# Side-chain replacements in a nanobody against a bacterial DUF5659 protein

The target, a bacterial DUF5659 domain-containing protein or possibly one domain of it: MGSSNAPPSCDGNYRTSDIYFAAFLKTAGVTFIGTEVDEEDQRRTVFLFENTETMRDLRNKYFNRTAKVAALSYADEVKALKSMTFGGGRRQGGG

The starting binder, a 122-residue nanobody: QVQLVESGGGSAQPGGSLRLSCAVSGSIYIVENKGWFRQAPGKQRELVARIIFLVDYINYADSVKGRFTISRDNGWNTVYLQSNSLKPEDSAVYYCNVRVSYSSSGSEPDYWGQGTQVTVSS

Co-folded model of the target and the binder:
């Protein structure tokens, strides 16, 4: 049900292009690592988080439609992530 | 700027109970991600319980499920750990951990208390 169809990384980061789910994770305080440009669609931003058991539990709640979130805090995080996408596809390490 | 004060530690007999408290001061923002961690001598710090109130989430380490309860005071930045049915293996320094979140970009660093000792006699 999520926007990411990749299996969870065994020893790496969780990646998602679903900005609303990413904002939910940021609101929950799941460690946000940064962004990448999607290799298959360079206009799409990929958000990276640490892949913890807490994150996976929250993902299940979110996509099962049982998650709850403080409304204004969530809206703030959505706005913050959208400002990253308006930065024109900036990427870490693209030197 | 943000200060954490743990209290409620001490000595207990097996099967006893202690209630740990963590009071957060010096912050005007809601602290949304709080946890209790513990560290026994010679071991790595481990998560005991986590509460994330902005998303209504609570989780416990398997070793304490059914015995420990994390909770918070409404309207205050205080988190509690009610520790029942204590065992000698629960002996450790218990640390409160919080993350303060702002609307700005970037994450804030974690804050840790100084710790409170829990000792369960063997």

Numbering runs sequentially along each chain and follows no antibody scheme. Every structure and every effect on binding described here was computed, and none was measured.

The site combined helical and loop surfaces of the target, and the starting nanobody engaged it mainly through CDR2. Binder I52 rested on target A28, and binder V55 on a hydrophobic patch of target F24, A28 and V69. Binder L54 lay against target T27 and A70, with a main-chain hydrogen bond to A70, while binder D56 met target K68. Binder Y57 covered target T54, D57, L58 and K61 and hydrogen-bonded to the aspartate. A script chose the replacements, and each trial was built on and compared with the best design so far, the incumbent.

1. E32Y/L54F/R99Y was predicted to bind far more weakly than the start. Binder E32 in CDR1 and R99 in CDR3 had only grazed target T27 and T31, respectively, whereas L54 had been well seated. With aromatic rings at all three positions, the model found no reliable pose. Added bulk was a plausible cause, but it could not be pinned on one ring.

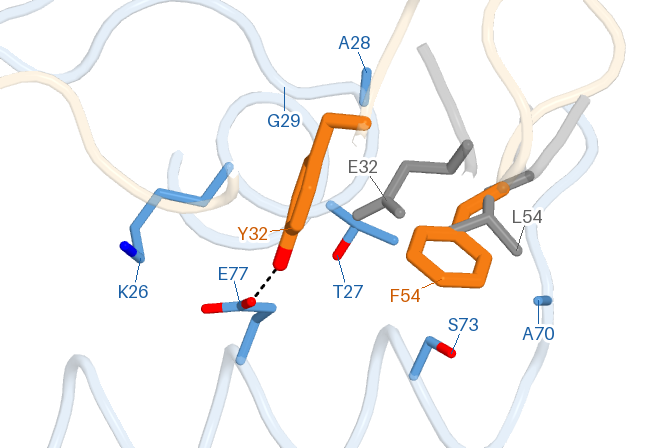
Binder L54F and E32Y near target T27, G29 and A70, with old side chains gray, new ones orange and target residues blue. Each close-up shows one of several predicted models, with close polar atoms joined by dashes; the text follows the consensus of the predictions, so the two can differ.

2. I52M/L54P/Y57H also gave much weaker predicted binding. The replacements altered the CDR2 contacts with target A28, A70 and D57 at once, and no dependable complex emerged. Proline lacks an amide hydrogen and restricts the backbone, so it may have disturbed the main-chain pairing with target A70.

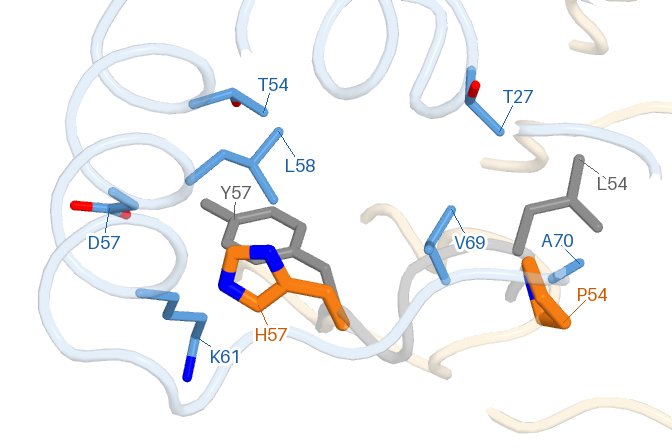
Binder L54P and Y57H overlaid on the incumbent's pose, near target T27, D57 and A70.

3. R50N/N59I left predicted binding about the same, and the incumbent stayed. In CDR2, position 50 lost its faint contact with target T54, while I59 settled against that threonine where N59 had only brushed target D57. The pose shifted, apparently trading one peripheral contact for another.

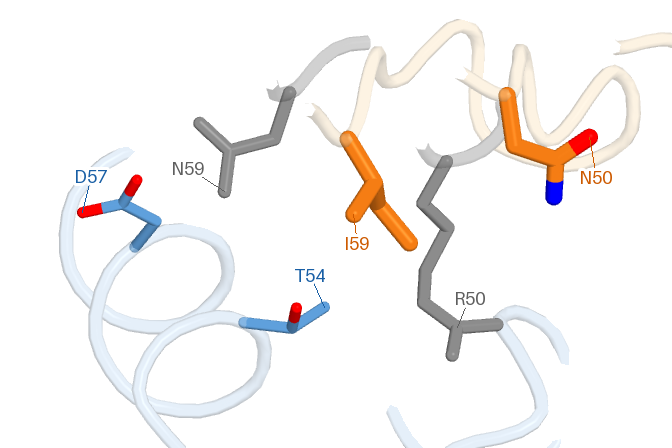
Binder N59I and R50N beside target T54 and D57.

4. With I52M/V55Y/Y57Q, the nanobody was predicted to bind far more weakly. It had no convincing pose. Tyrosine may have been too large for the patch that binder V55 had occupied, and glutamine offered no ring to lay over target L58, although the methionine could also have contributed.

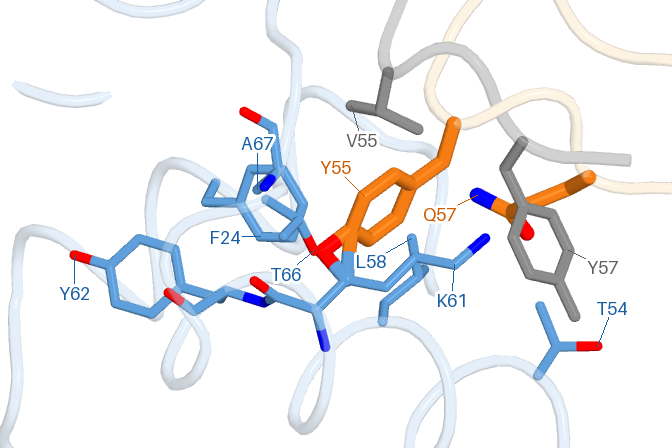
Binder V55Y and Y57Q among target F24, T54, L58 and K61.

5. L54I/Y57A weakened predicted binding greatly. Alanine removed the ring and hydroxyl that binder Y57 had presented to the target helix around D57, and isoleucine moved a branch next to the backbone that had paired with target A70. Either could have explained why the complex could no longer be placed reliably.

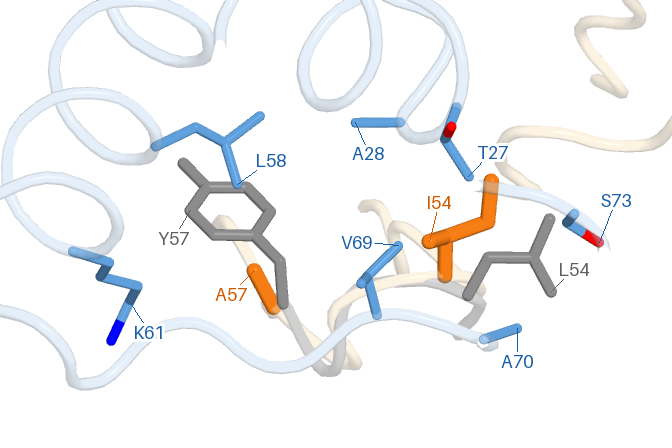
Binder L54I and Y57A superposed on the incumbent's pose, near target T27, L58 and A70.

6. E32Q/I52Y/S107D was predicted to bind far more tightly and became the incumbent. The pose shifted, and binder Y52 lay against target T54 where isoleucine had met target A28. Binder Q32 lightly touched target K26, T27 and G29, where glutamate had grazed only T27. Position 107 in CDR3 had no lasting contact before or after. The longer reach of tyrosine and a neutral amide beside the end of a target helix were both plausible benefits, but neither was tested alone.

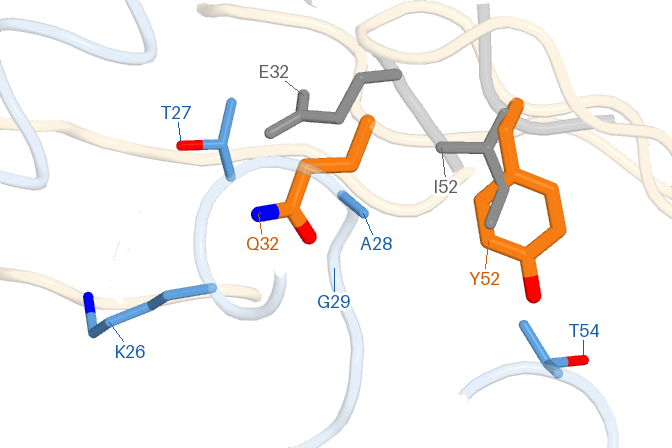
Binder I52Y and E32Q with target K26, T27, A28, G29 and T54.

7. V55I/S101R was predicted to bind more weakly than the new incumbent. Binder I55 touched the same target residues as valine had, namely F24, A28, L58 and V69. In CDR3, where S101 had made no steady contact, arginine formed a salt bridge with target E77 but came close to the like charge of target K26. Binder Q32 and R99 also gained hydrogen bonds to the target backbone at K26 and G29, respectively. These gains did not explain the decline; the larger isoleucine may have fitted less comfortably.

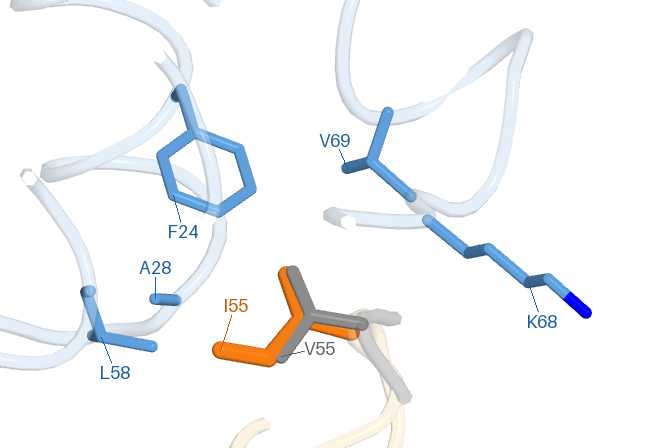
Binder V55I against target F24, A28, L58 and V69.

8. Predicted binding fell sharply with Q32N/Y57H/E108I. Binder N32 rested on target G29 alone, and I108 in CDR3 made no stable contact where glutamate had sat near the like-charged target E77. Binder H57 kept target L58 and hydrogen-bonded to target K61, but lost the contacts with target T54 and D57. The smaller ring's poorer coverage probably outweighed any relief of charge repulsion.

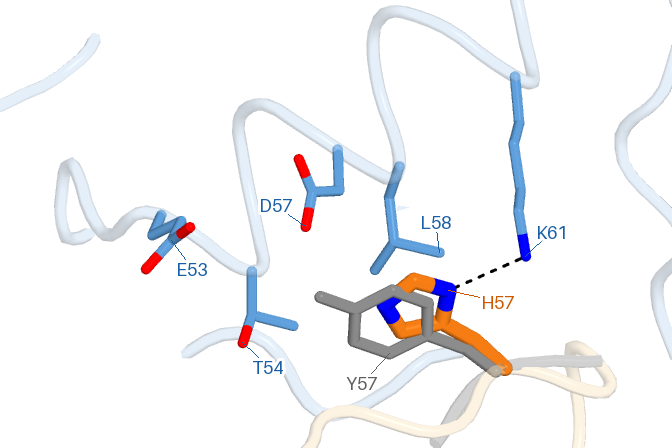
Binder Y57H beside target T54, D57, L58 and K61.

9. The V55I/G106P variant was predicted to bind much more weakly. Binder I55 kept valine's neighbors and added target K68, while P106 in CDR3 brushed target K26, where glycine had had no regular partner. The backbone hydrogen bonds from binder Q32 and R99 reappeared, and binder E108 formed a salt bridge with target K26. Again the contacts did not account for the loss, though isoleucine had now featured in two weaker predictions and proline may have constrained the loop.

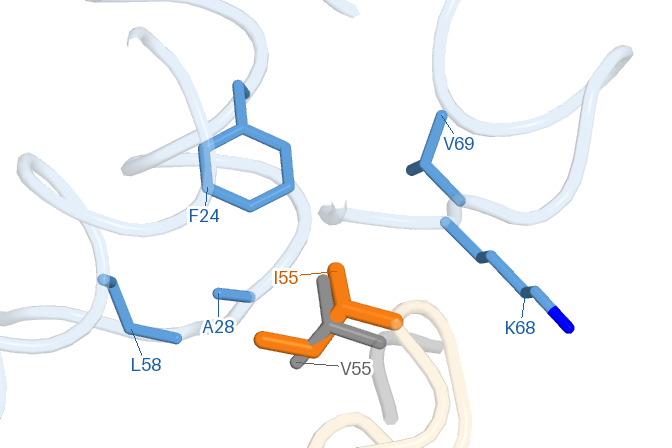
Binder V55I with target F24, A28, L58, K68 and V69.

10. S101R/E108S was predicted to bind more tightly, and both replacements were carried forward in the new incumbent. Binder R101 again lay against target E77 and formed the salt bridge, still near target K26. Binder S108 made no steady contact, but the acid that had faced target E77 was gone. In CDR1, Q32 gained hydrogen bonds to the backbone of target K26 and T27, and N33 to that of target A28. Better charge complementarity was the likely reason. Trial 7 had contained the same arginine, but with I55 and E108, so the benefit belonged to the pair in this background.

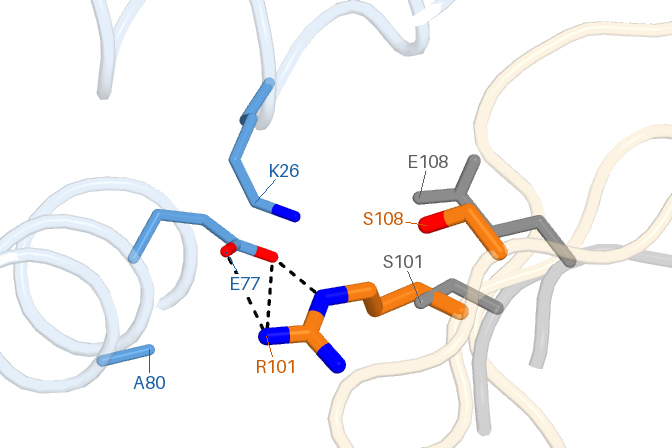
Binder S101R and E108S near target K26, E77 and A80.

11. L54F/D56S led to far weaker predicted binding. Binder F54 kept the main-chain bond to target A70 but left target T27 for S73. Binder S56 made a main-chain bond to target K68, where aspartate had only skimmed target K61 and K68. Binder Q32 lost its bond to target T27, and R101 no longer sat close to target K26. The ring may have loosened the fit around T27, and removing an acid near two lysines may have added to the cost.

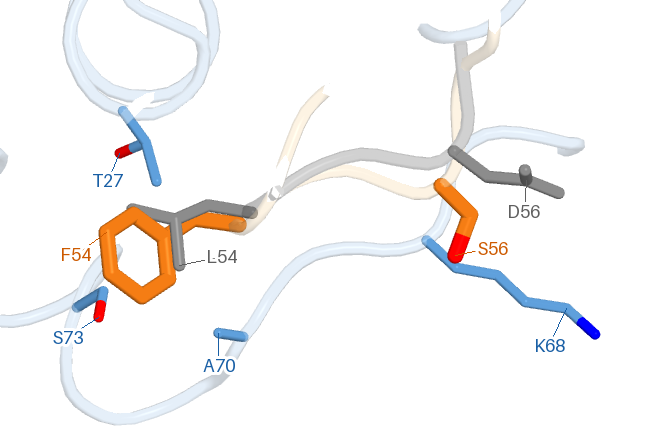
Binder L54F and D56S beside target T27, K68, A70 and S73.

12. L54F/V55I/R101G was likewise predicted to bind far more weakly. It enlarged both aliphatic residues facing target T27, A70 and the F24 patch, and removed the side chain that had paired with target E77. No credible pose remained, and the three effects could not be separated.

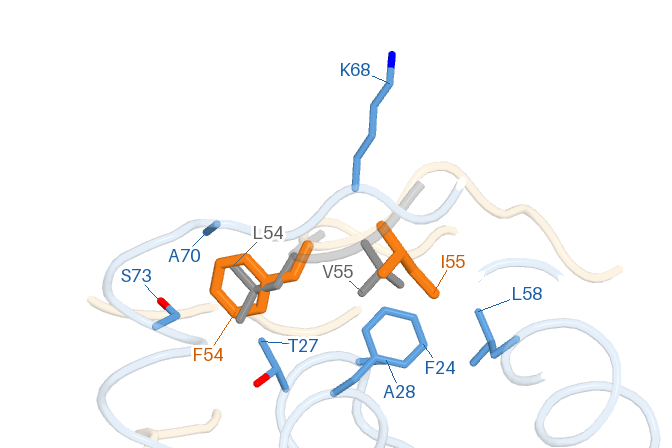
Binder V55I and L54F among target F24, T27, A28 and A70.

13. For V55Q/D56E, the prediction was much weaker binding. The model failed to settle on a complex. Binder D56 had been at the margin, near target K61 and K68, and glutamate preserved its charge, so the likelier culprit was the polar amide replacing valine against target F24, A28 and V69.

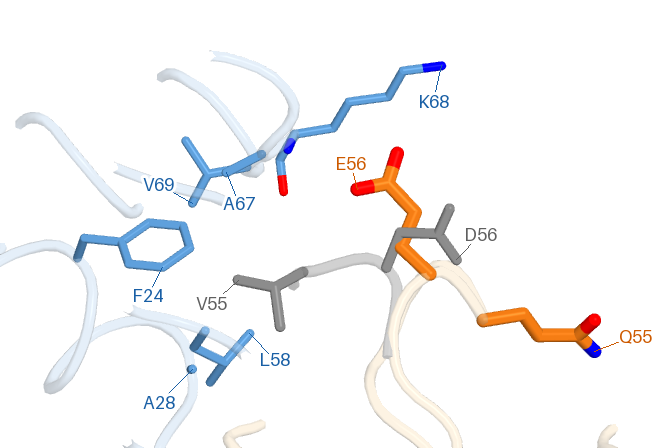
Binder V55Q and D56E overlaid on the incumbent's pose, near target F24, K68 and V69.

14. L54V/Y57F produced a large drop in predicted binding. Both replacements were conservative, yet no trustworthy pose survived. Valine shortened the side chain that had reached target T27 and A70, and phenylalanine lacked the hydroxyl for a hydrogen bond to target D57. At least one of these small features evidently mattered in the model.

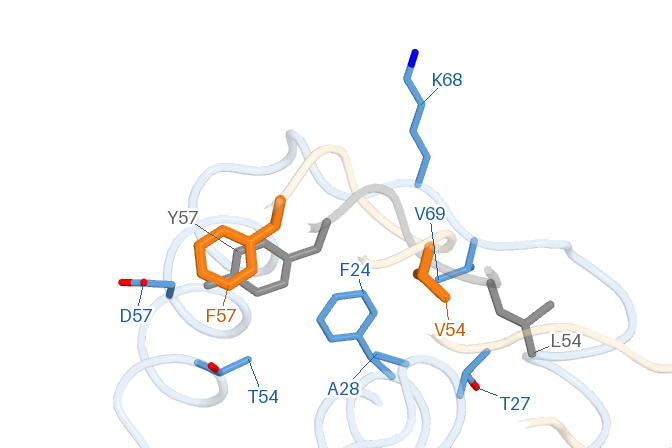
Binder L54V and Y57F near target T27, A28, T54 and D57.

15. Y52P/Y57R was predicted to bind far more weakly. It removed both tyrosines that had lain against target T54, along with their contacts to target A28 and L58, and left the pose unresolved. Arginine could in principle have paired with target D57, but that possibility did not rescue a loop that now also carried a proline.

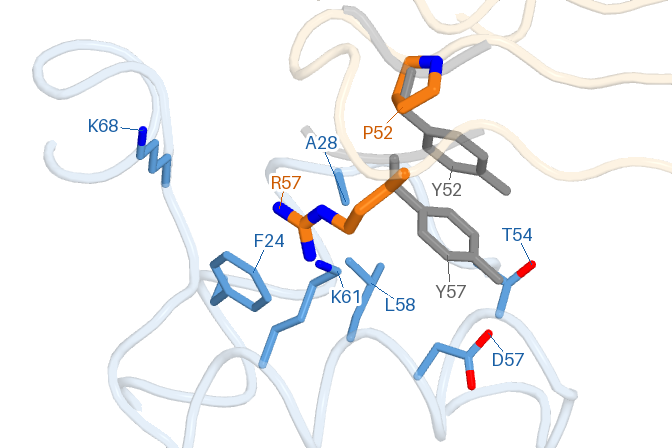
Binder Y57R and Y52P superposed on the incumbent's pose, near target A28, T54, D57 and L58.

16. N33F/Y52R made predicted binding much weaker. Binder N33 had hydrogen-bonded to the backbone of target A28, and Y52 had covered that alanine and target T54. The variant could not be docked with confidence, perhaps because it put a nonpolar ring at a hydrogen-bonding position and a charge against an uncharged surface.

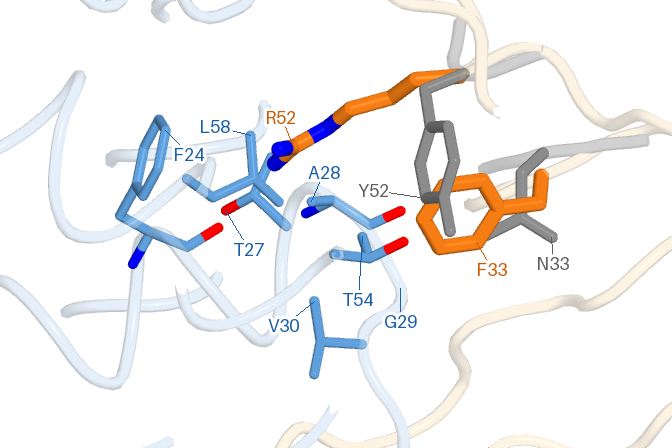
Binder Y52R and N33F overlaid on the incumbent's pose, near target A28, G29 and T54.

17. With V55F/D56E/Y57L, far weaker binding was again predicted. There was no reliable pose to inspect. Phenylalanine suited the hydrophobic character of the target's F24 patch but may have overfilled it, and leucine could not reproduce the side-chain hydrogen bond to target D57. The longer acid at binder position 56 was not tested on its own.

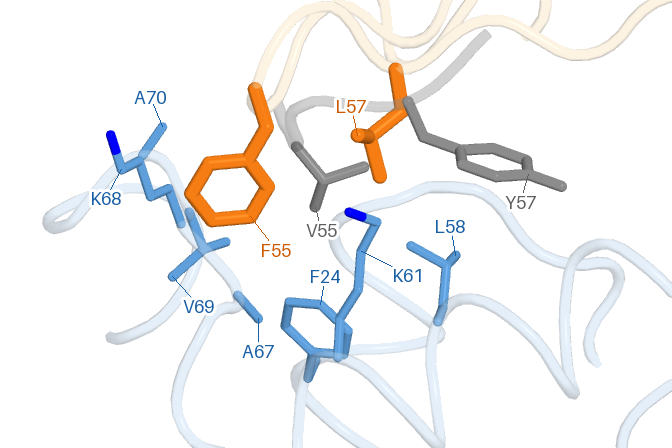
Binder V55F and Y57L superposed on the incumbent's pose, near target F24, L58 and V69.

18. Q32N/L54M/D56N was predicted to bind a great deal more weakly. Binder M54 retained leucine's contacts with target T27 and A70, while N56 lost the light touch on the target lysines. Binder N32 merely grazed target K26, T27 and G29, without glutamine's backbone hydrogen bonds. Binder N33 and Y52 both lost their hold on target A28, and R101 no longer approached target K26. An amide one carbon shorter may have failed to reach the helix end, loosening its neighbors too.

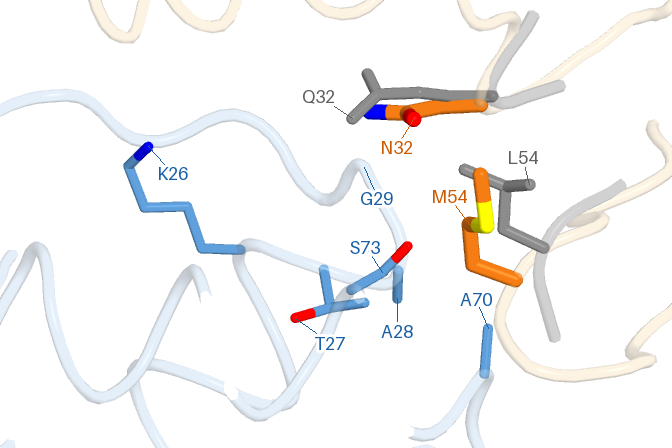
Binder L54M and Q32N, with the incumbent laid onto the variant's pose, near target K26, T27, G29 and A70.

19. Q32N/Y57Q lowered predicted binding steeply. It shortened the amide that had bonded to target K26 and T27 and removed the ring that had covered target T54, D57 and L58. No well-defined complex resulted, consistent with the earlier variants at both positions.

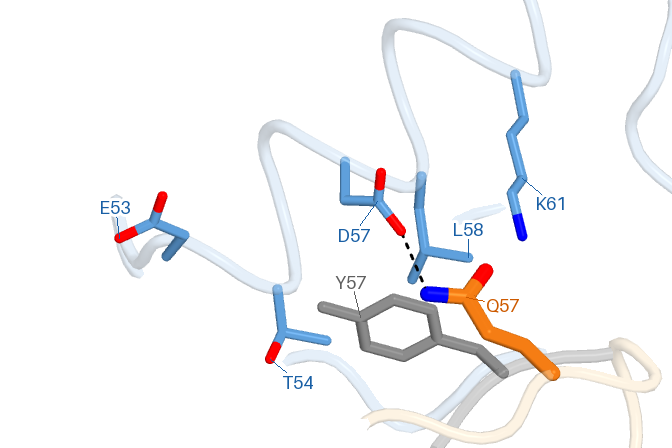
Binder Y57Q beside target T54, D57, L58 and K61.

The best design overall came from trial 10 and carried E32Q/I52Y/S101R/S107D/E108S. It was predicted to bind far more tightly than the start, with moderate confidence in the modelled interface.

Its sequence: QVQLVESGGGSAQPGGSLRLSCAVSGSIYIVQNKGWFRQAPGKQRELVARIYFLVDYINYADSVKGRFTISRDNGWNTVYLQSNSLKPEDSAVYYCNVRVRYSSSGDSPDYWGQGTQVTVSS

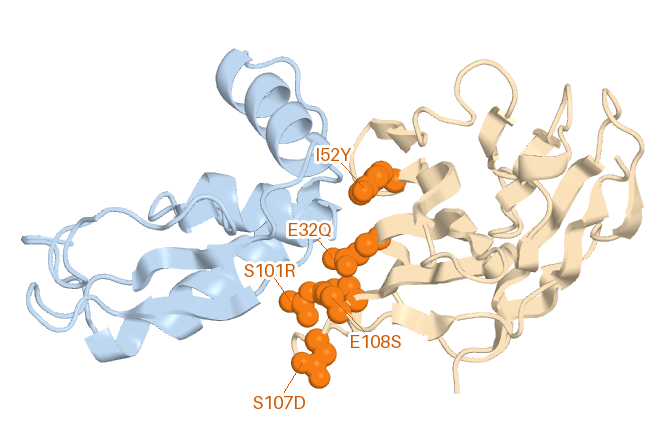
The whole final complex, with the target pale blue, the binder pale orange and side chains that differ from the start as orange spheres.

The predictions favored a closely fitted CDR2 core. Binder L54 lay on target T27 and A70 and paired with the A70 backbone, V55 supplied a compact hydrophobic group for target F24, A28 and V69, and Y57 provided a ring over target T54 and L58 with a hydrogen bond to target D57. Every variant that altered one of these three was predicted to bind more weakly, although always with other replacements present. Binder Y52 extended the core across target A28 and T54.

Around that core, the predictions favored hydrogen-bonding side chains for the target backbone from K26 to G29, supplied by binder Q32, N33 and R99, the last also bonding to target T31. Near target E77 they favored arginine at binder position 101 together with a small neutral residue at 108. Binder D107 had no evident role at the interface. The changes to avoid, on these predictions, were a larger or polar residue at binder 55, reshaping the leucine at 54, losing either tyrosine, shortening Q32, and proline in CDR2.